User: The binder covers a patch of helix, strand and loop on methylthioribulose-1-phosphate dehydratase from Haliscomenobacter. What is that surface like?

Target: MDPRTEATEVIHFLHQKGWAPATSSNYSFRKTGQSNFYVSQSGIDKGAFTEAHFLQVDERGNPVQDTRKPSAETLLHCAIYRLFPAVHCVLHTHTVLNTIVSQFYQQQSYIELKDYEILKGFSGIKTHKVSVKIPIFANTQDIAALSIELEEFVQNQDPELKAFLIAGHGMYTWGATIADAKRHVEVVEFLLECEYLKLKLKRLREVEKVEGS

Starting minibinder, 71 residues: GLEPLKDEFVDAMQEFDEMRADGASPEELYAQLDYAEEVLDRLAVELKKHGMSGFADLKRRRLEYKRARIR

The two are predicted to dock like this:
């Protein structure tokens, strides 16, 4: 399938899930052997997104022979492609869960996903007996500064980073293929819901102790 | 140990947020972040022992972001 067509279909899937509300989110893909990539245009309703709404940018995020405005967060895509040469697709989503969970855990600066079967949905994970720590970065409109912070984190802490959260904002994940990136979104979203429900179950247990069990 | 220091740091930063919401003075807010940073310095030592220095770095950047916005 043409990568532009495939990426557009994934965007419609994410929109149908409610994971790109209010013209939010941004996406990109890169063709094999190319350092330039295609990023979503700013301000497009994702339910009406078309192949024409991707525009080509260079490695520094500058539009290539295009006057349209790319996503305001294009520099994060640049950083991810620079950090992970095998990556061909980057997906950023805004969901209720990735927003509130990242806000809830922001002072901890990560959420730990441990011992879940669906972690095998991340490329390179073969067993449920793992722990994946998803870092949570502070929200900012200074994307250049955030990109530097991301690169430093990957280089110094987790060279095989799978995803990250931005507190009260959303989630980024990526893949070697567009299909891999989509699957990684599904893995993270599923597990964030599991973590949210786990918090509710723990809260119910604590209430029962206080009221007498 | 690692878990008590993590809890103390989280509590210190939550206290900062509550103090700011309640209209605490800049001087009080700086003092709370100085305390949180002292806790973070101890926590960073423990995080390093567990190979988690990058998470200490994230916490420090968040703390500095809040400090810069007190004025």
């Amino acid at each position: 399938m043409d990568p532009r067509t495939e990426a557009t279909e994934v965007i419609h899937f994410l929109h149908q899930k409610g994971w790109a509300p209010a013209t939010s989110s941004n996406y990109s893909f890169r063709k094999t052997g190319q350092s330039n990539f295609y990023v979503s245009q700013s301000g497009i309703d994702k339910g009406a997104f078309t192949e024409a709404h991707f525009l080509q940018v260079d490695e520094r995020g500058n539009p290539v022979q295009d006057t349209r405005k790319p996503s305001a967060e294009t520099l994060l895509h640049c950083a991810i492609y620079r950090l992970f040469p095998a990556v061909h697709c980057v997906l950023h989503t805004h969901t209720v869960l990735n927003t509130i969970v990242s806000q809830f855990y922001q002072q901890q600066s990560y959420i730990e996903l441990k011992d879940y079967e669906i972690l095998k949905g991340f490329s390179g994970i073969k067993t449920h007996k793992v722990s994946v720590k998803i870092p949570i970065f502070a929200n900012t409109q200074d994307i250049a500064a955030l990109s530097i912070e991301l690169e430093e984190f990957v280089q110094n802490q987790d060279p095989e980073l799978k995803a990250f959260l931005i507190a009260g904002h959303g989630m980024y994940t990526w893949g070697a293929t567009i299909a891999d990136a989509k699957r990684h979104v599904e893995v993270v979203e599923f597990l964030l819901e599991c973590e949210y429900l786990k918090l509710k179950l723990k809260r119910l247990r604590e209430v029962e102790k206080v009221e007498g069990s | 140990g690692l878990e008590p220091l993590k809890d103390e740091f989280v509590d210190a930063m939550q206290e900062f947020d509550e103090m700011r919401a309640d209209g605490a003075s800049p001087e009080e807010l700086y003092a709370q972040l100085d305390y949180a940073e002292e806790v973070l310095d101890r926590l960073a030592v423990e995080l390093k022992k567990h190979g988690m220095s990058g998470f200490a770095d994230l916490k420090r950047r968040r703390l500095e972001y809040k400090r810069a916005r007190i004025r």

Model: The target offers a polar run of Gln106, Gln107 and Gln108, the rings of Tyr110, Pro135, Phe137 and Phe153, and polar neighbours including Glu149 and Gln157. The binder meets them mainly with helices 1 and 3. All structures and changes in binding here are computed, not measured.

User: Is the K66Q version a better binder than the starting sequence?

Model: No, it is predicted to be far poorer, with no reliable bound structure. Lys66, in binder helix 3, only grazes target Gln107, so the contacts don't explain so large a loss. The start remains the parent sequence, on which the next variant is built.

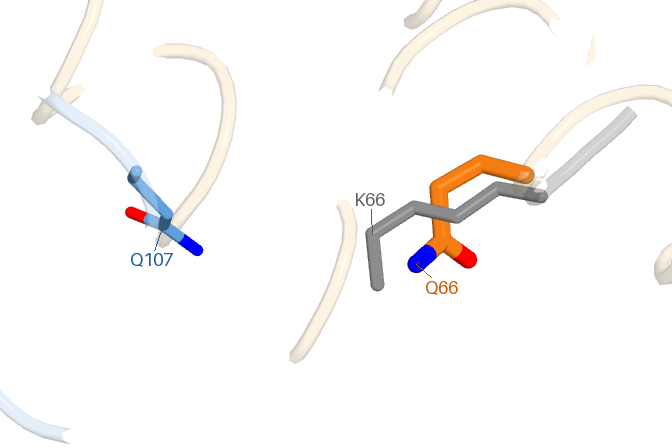
K66Q near target Gln107, with the old side chain gray, the new one orange and the target blue. Throughout, dashed lines are the polar contacts of just the one model drawn; the text goes by what most predictions agree on, which may be fewer bonds.

User: Evaluate K6F, M52K, F55Q and K66Q together: better, worse or equivalent?

Model: Far worse in the prediction, which finds no convincing complex. In the parent sequence, Lys6 hydrogen-bonds to target Tyr110, while Met52 and Phe55 lie against that same ring. Polar replacements may spoil this packing, but K66Q is already damaging alone, so the others' share is unknown.

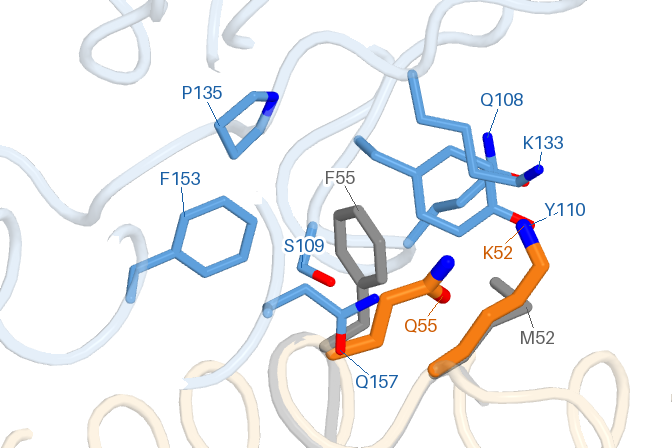
F55Q and M52K overlaid on the parent pose, near target Tyr110, Lys133 and Phe153.

User: Were the binder to carry G54S and F55T, how would it fare?

Model: Likely far worse; the model cannot place it with confidence. In binder helix 3, the Gly54 backbone hydrogen-bonds to target Gln157, and Phe55 nestles among target Tyr110, Lys133, Pro135, Phe153 and Gln157. Threonine may be too small and polar there, though neither mutation is isolated.

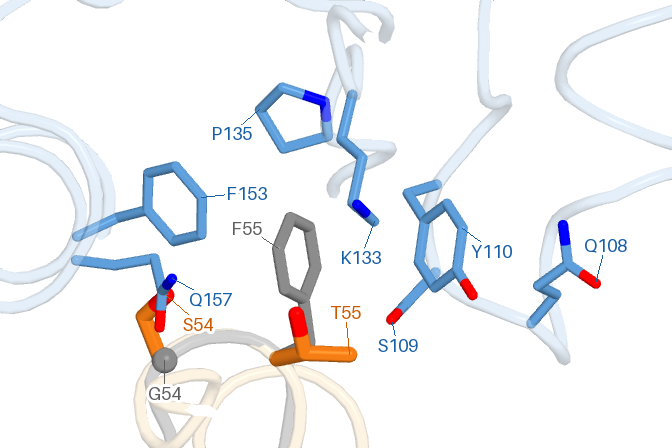
F55T and G54S overlaid on the parent pose, near target Tyr110, Pro135, Phe153 and Gln157.

User: Do L58V and R61P tighten or loosen the modelled complex?

Model: They loosen it greatly, leaving no dependable predicted arrangement. Binder Leu58 rests against target Ser109, Phe137, Glu149 and Phe153, and binder Arg61 forms a salt bridge with target Glu152. Valine has less reach, while proline removes the charge and probably distorts helix 3.

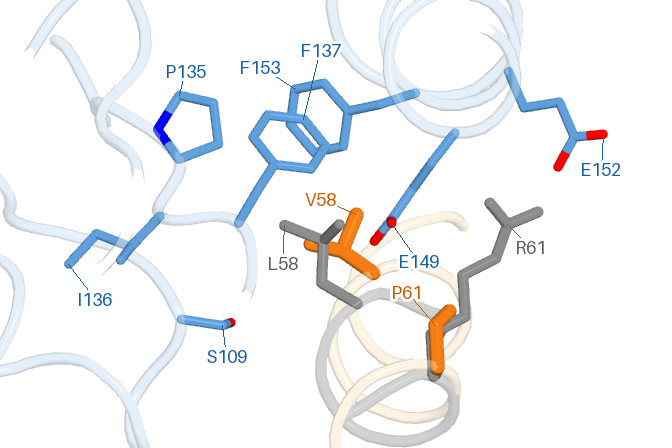
L58V and R61P overlaid on the parent pose, near target Phe137, Glu149, Glu152 and Phe153.

User: True or false: the K6Q variant binds less tightly than the parent sequence.

Model: False; it is predicted to bind far more tightly. In binder helix 1, Lys6 only hydrogen-bonds to target Tyr110, whereas Gln6 hydrogen-bonds to and packs against both Gln108 and Tyr110 of the target. A neutral amide, able to donate and accept hydrogen bonds, seems to suit these uncharged partners. This becomes the parent sequence.

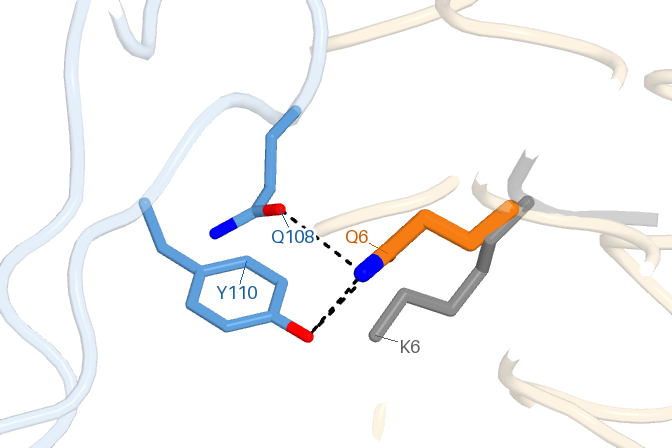
K6Q beside target Gln108 and Tyr110.

User: Is the version with L2Y and K49R a better binder?

Model: Yes, it is predicted to be better, and both mutations carry forward. Binder Leu2 has no lasting target contact, while Tyr2 just brushes target Tyr110 and Lys133. Position 49, in binder helix 2, has none with either side chain. The contacts hardly explain the gain.

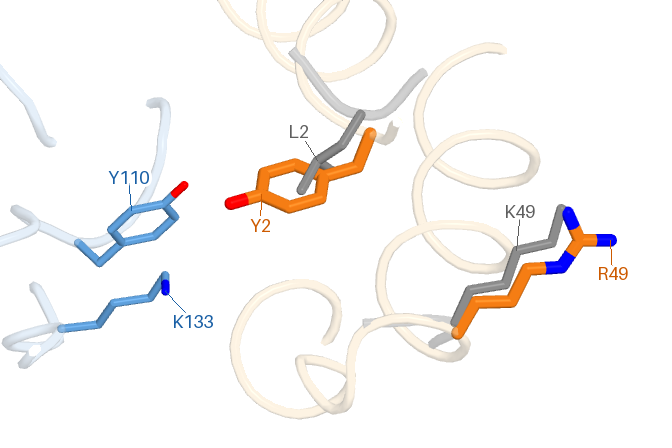
L2Y and K49R, with target Tyr110 and Lys133.

User: How do F9L and R62E rate together: better, worse or equivalent?

Model: Far worse by prediction, with no trustworthy docking. Binder Phe9 only skims target Gln107, but binder Arg62 hydrogen-bonds to target Gln106, including its backbone, and lies against Gln106, Gln107 and Ala138. Glutamate is shorter and cannot donate to a backbone carbonyl, making R62E the likelier cause, though unproven.

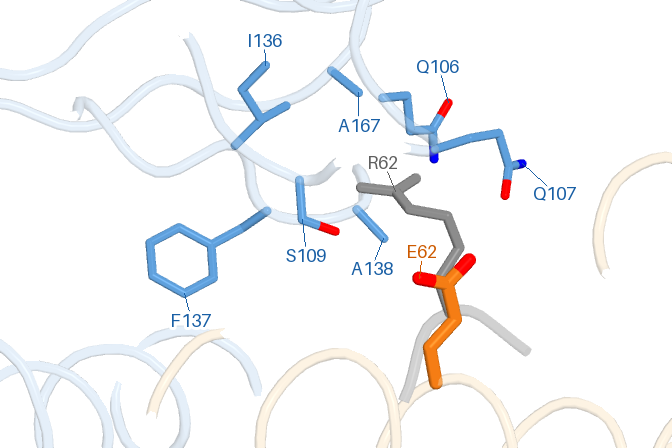
R62E near target Gln106, Gln107 and Ala138.

User: How would the binder fare with M13A, Q14M, D34A and K59M?

Model: Likely better, according to the model, so this becomes the parent sequence. In binder helix 1, Ala13 keeps the packing of Met13 on target Gln107, and Met14 settles against that residue, which Gln14 only grazes. Binder Met59 still leans on target Gln108 but loses lysine's hydrogen bond to its backbone. Binder position 34 makes no steady contact either way.

Elsewhere, binder Leu58 gains target Pro135 and binder Lys66 hydrogen-bonds to target Gln107, while the Arg61 salt bridge to target Glu152 disappears. Added nonpolar packing may help, but no single mutation can take the credit.

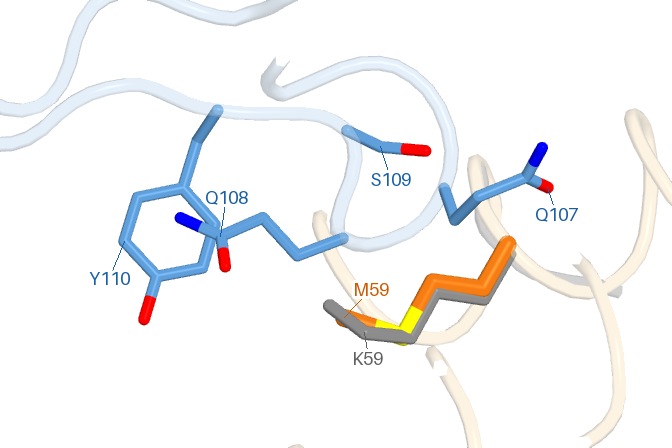
K59M near target Gln107, Gln108, Ser109 and Tyr110.

User: Does D57G tighten or loosen the complex?

Model: Neither; modelled binding is about the same, and the parent sequence stays. Position 57 in binder helix 3 has no persistent target contact as aspartate or glycine, which probably explains the tolerance.

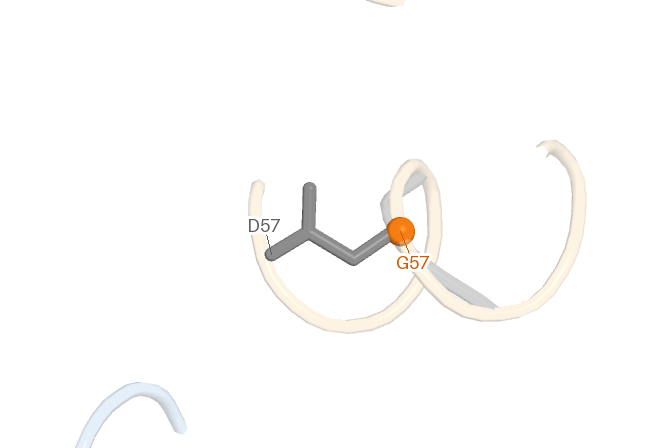
D57G, with no target residue close enough to draw.

User: True or false: F55I binds less tightly than the parent sequence.

Model: False; predicted binding is roughly equal. Binder Ile55 still packs against target Tyr110, Pro135 and Phe153, but loses Lys133 and trades packing on Gln157 for a backbone hydrogen bond. Binder Gly51 and Ser53 lose their bonds to target Gln157, and binder Met14 leaves target Gln107. A sizeable hydrophobic side chain apparently suffices without a ring. The parent sequence keeps Phe55.

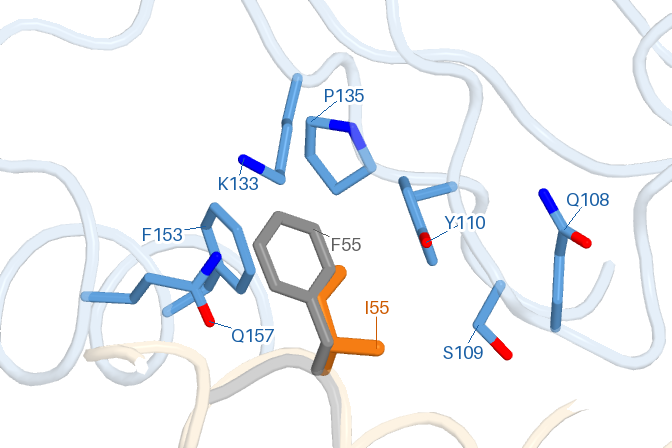
F55I near target Tyr110, Pro135, Phe153 and Gln157.

User: Do L58F and R62Q make a better binder?

Model: No, a far poorer one is predicted. Binder Phe58 retains target Ser109, Phe137 and Phe153 but loses Pro135 and Glu149. Binder Gln62 lacks arginine's hydrogen bonds and scarcely reaches target Gln106 and Ser109, and binder Met14 loses target Gln107. An ill-fitting ring, a shortened donor or both could be responsible.

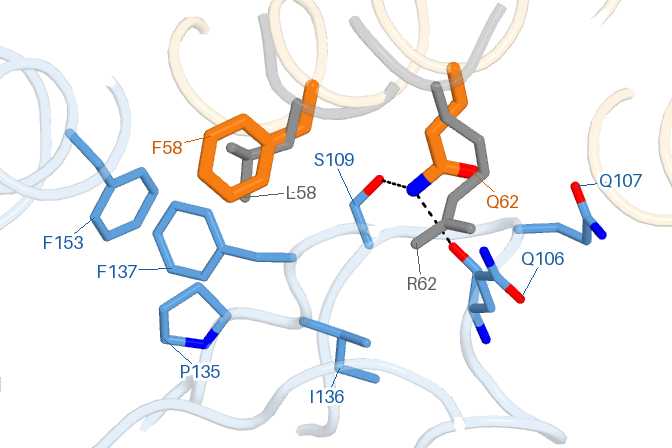
L58F and R62Q near target Gln106, Ser109, Phe137 and Phe153.

User: Evaluate Q6S, V10Y, D17L and R62V: better, worse or equivalent?

Model: Far worse, with no credible complex predicted. In the parent sequence, Gln6, Asp17 and Arg62 hydrogen-bond to target Gln108, Gln107 and Gln106 respectively, and Val10 sits against target Gln107 and Gln108. Serine is short, leucine and valine side chains cannot hydrogen-bond, and tyrosine may crowd, so this network probably unravels.

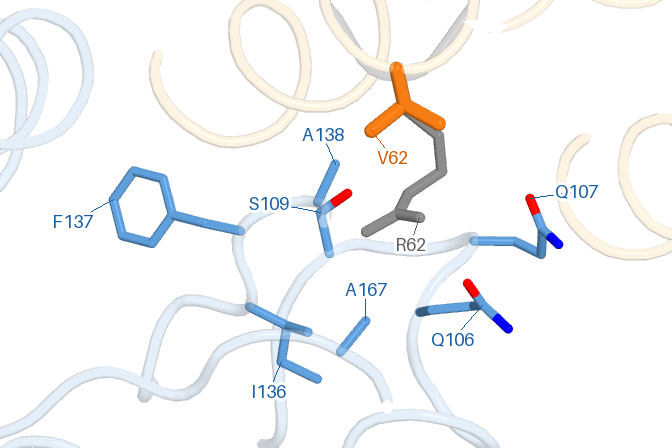
R62V overlaid on the parent pose, near target Gln106, Gln107 and Ala138.

User: Were it to carry Y2L, Q6T, A13H and L58V, how would the binder compare?

Model: Likely far worse; the model settles on no clear placement. In the binder, Thr6 may fall short of target Gln108 and Tyr110, and Val58 of target Phe137 and Phe153. The light touch of binder Tyr2 on target Tyr110 and the packing of binder Ala13 on target Gln107 are also at stake, so the cause is unresolved.

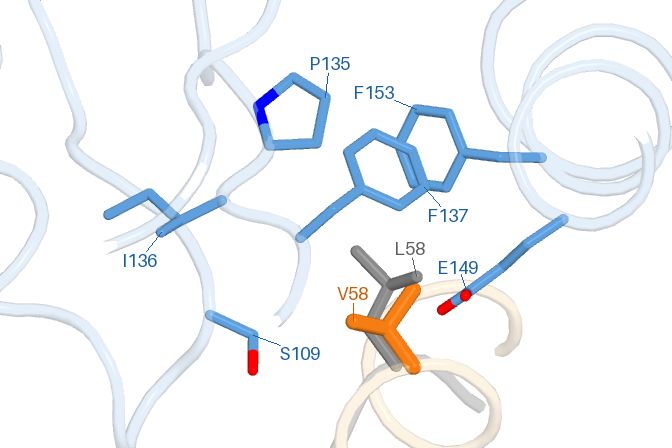
L58V overlaid on the parent pose, near target Pro135, Phe137 and Phe153.

User: In the model, do G51N and G54T tighten or loosen the complex?

Model: They loosen the modelled complex. Both binder glycines, where a loop enters helix 3, make backbone hydrogen bonds to target Gln157. Asn51 merely brushes it, and Thr54 instead presses against target Phe153, Asn156 and Gln157. Binder Ser53 also loses its bond to Gln157, and binder Leu58 loses target Pro135. Added side chains may hold the backbone away.

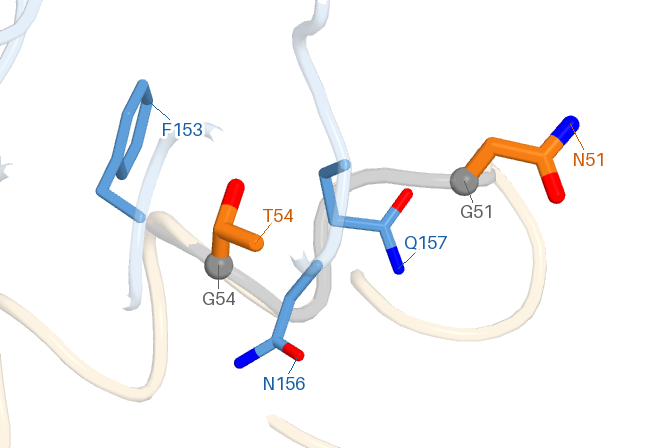
G54T and G51N near target Phe153, Asn156 and Gln157.

User: True or false: the D17N variant binds less tightly than the parent sequence.

Model: True; it is predicted to bind far less tightly, with no well-defined complex. Asp17 in binder helix 1 hydrogen-bonds to target Gln107. Asparagine is similar in size but neutral, suggesting that the charged carboxylate, a stronger acceptor, matters here.

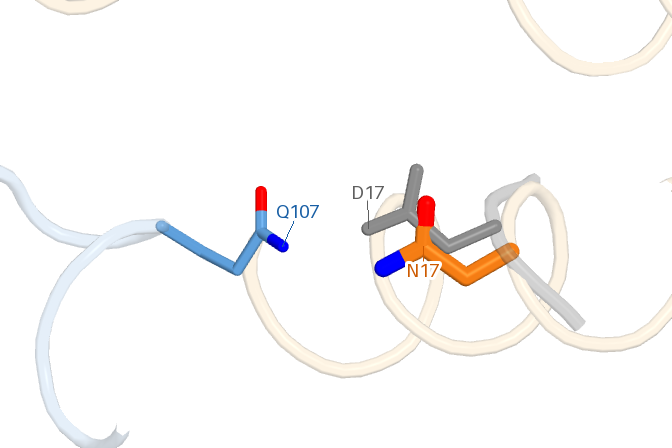
D17N overlaid on the parent pose, beside target Gln107.

User: Which variant ranks highest overall?

Model: The one carrying L2Y, K6Q, M13A, Q14M, D34A, K49R and K59M. It is predicted to bind far better than the start, with a confidently modelled interface.

Its sequence: GYEPLQDEFVDAAMEFDEMRADGASPEELYAQLAYAEEVLDRLAVELKRHGMSGFADLMRRRLEYKRARIR

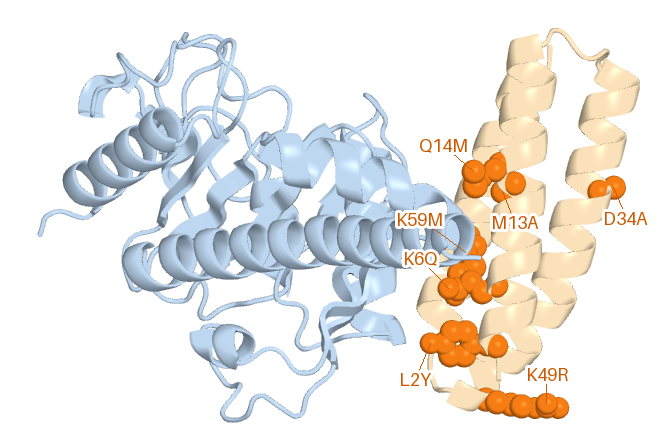
The whole complex, with the target pale blue, the binder pale orange and side chains that differ from the start as orange spheres.

User: What does this target want from a binder?

Model: The predictions favor hydrogen-bonding partners for the target's glutamine run and Tyr110: glutamine at binder position 6, aspartate at 17 and lysine at 66, each supported by a single mutation, and arginine at 62, supported only by combinations. Nonpolar side chains at 10, 13, 14 and 59 pack around these.

Against the target's rings, they favor phenylalanine or isoleucine at binder position 55 and probably leucine at 58, with glycines at 51 and 54 letting the backbone reach target Gln157.

They disfavor lysine at 6, asparagine at 17 and glutamine at 66. With less certainty, since these mutations come in groups, they also disfavor polar residues at 55, valine or phenylalanine at 58, proline at 61, and replacing the binder's Arg62 or those two glycines.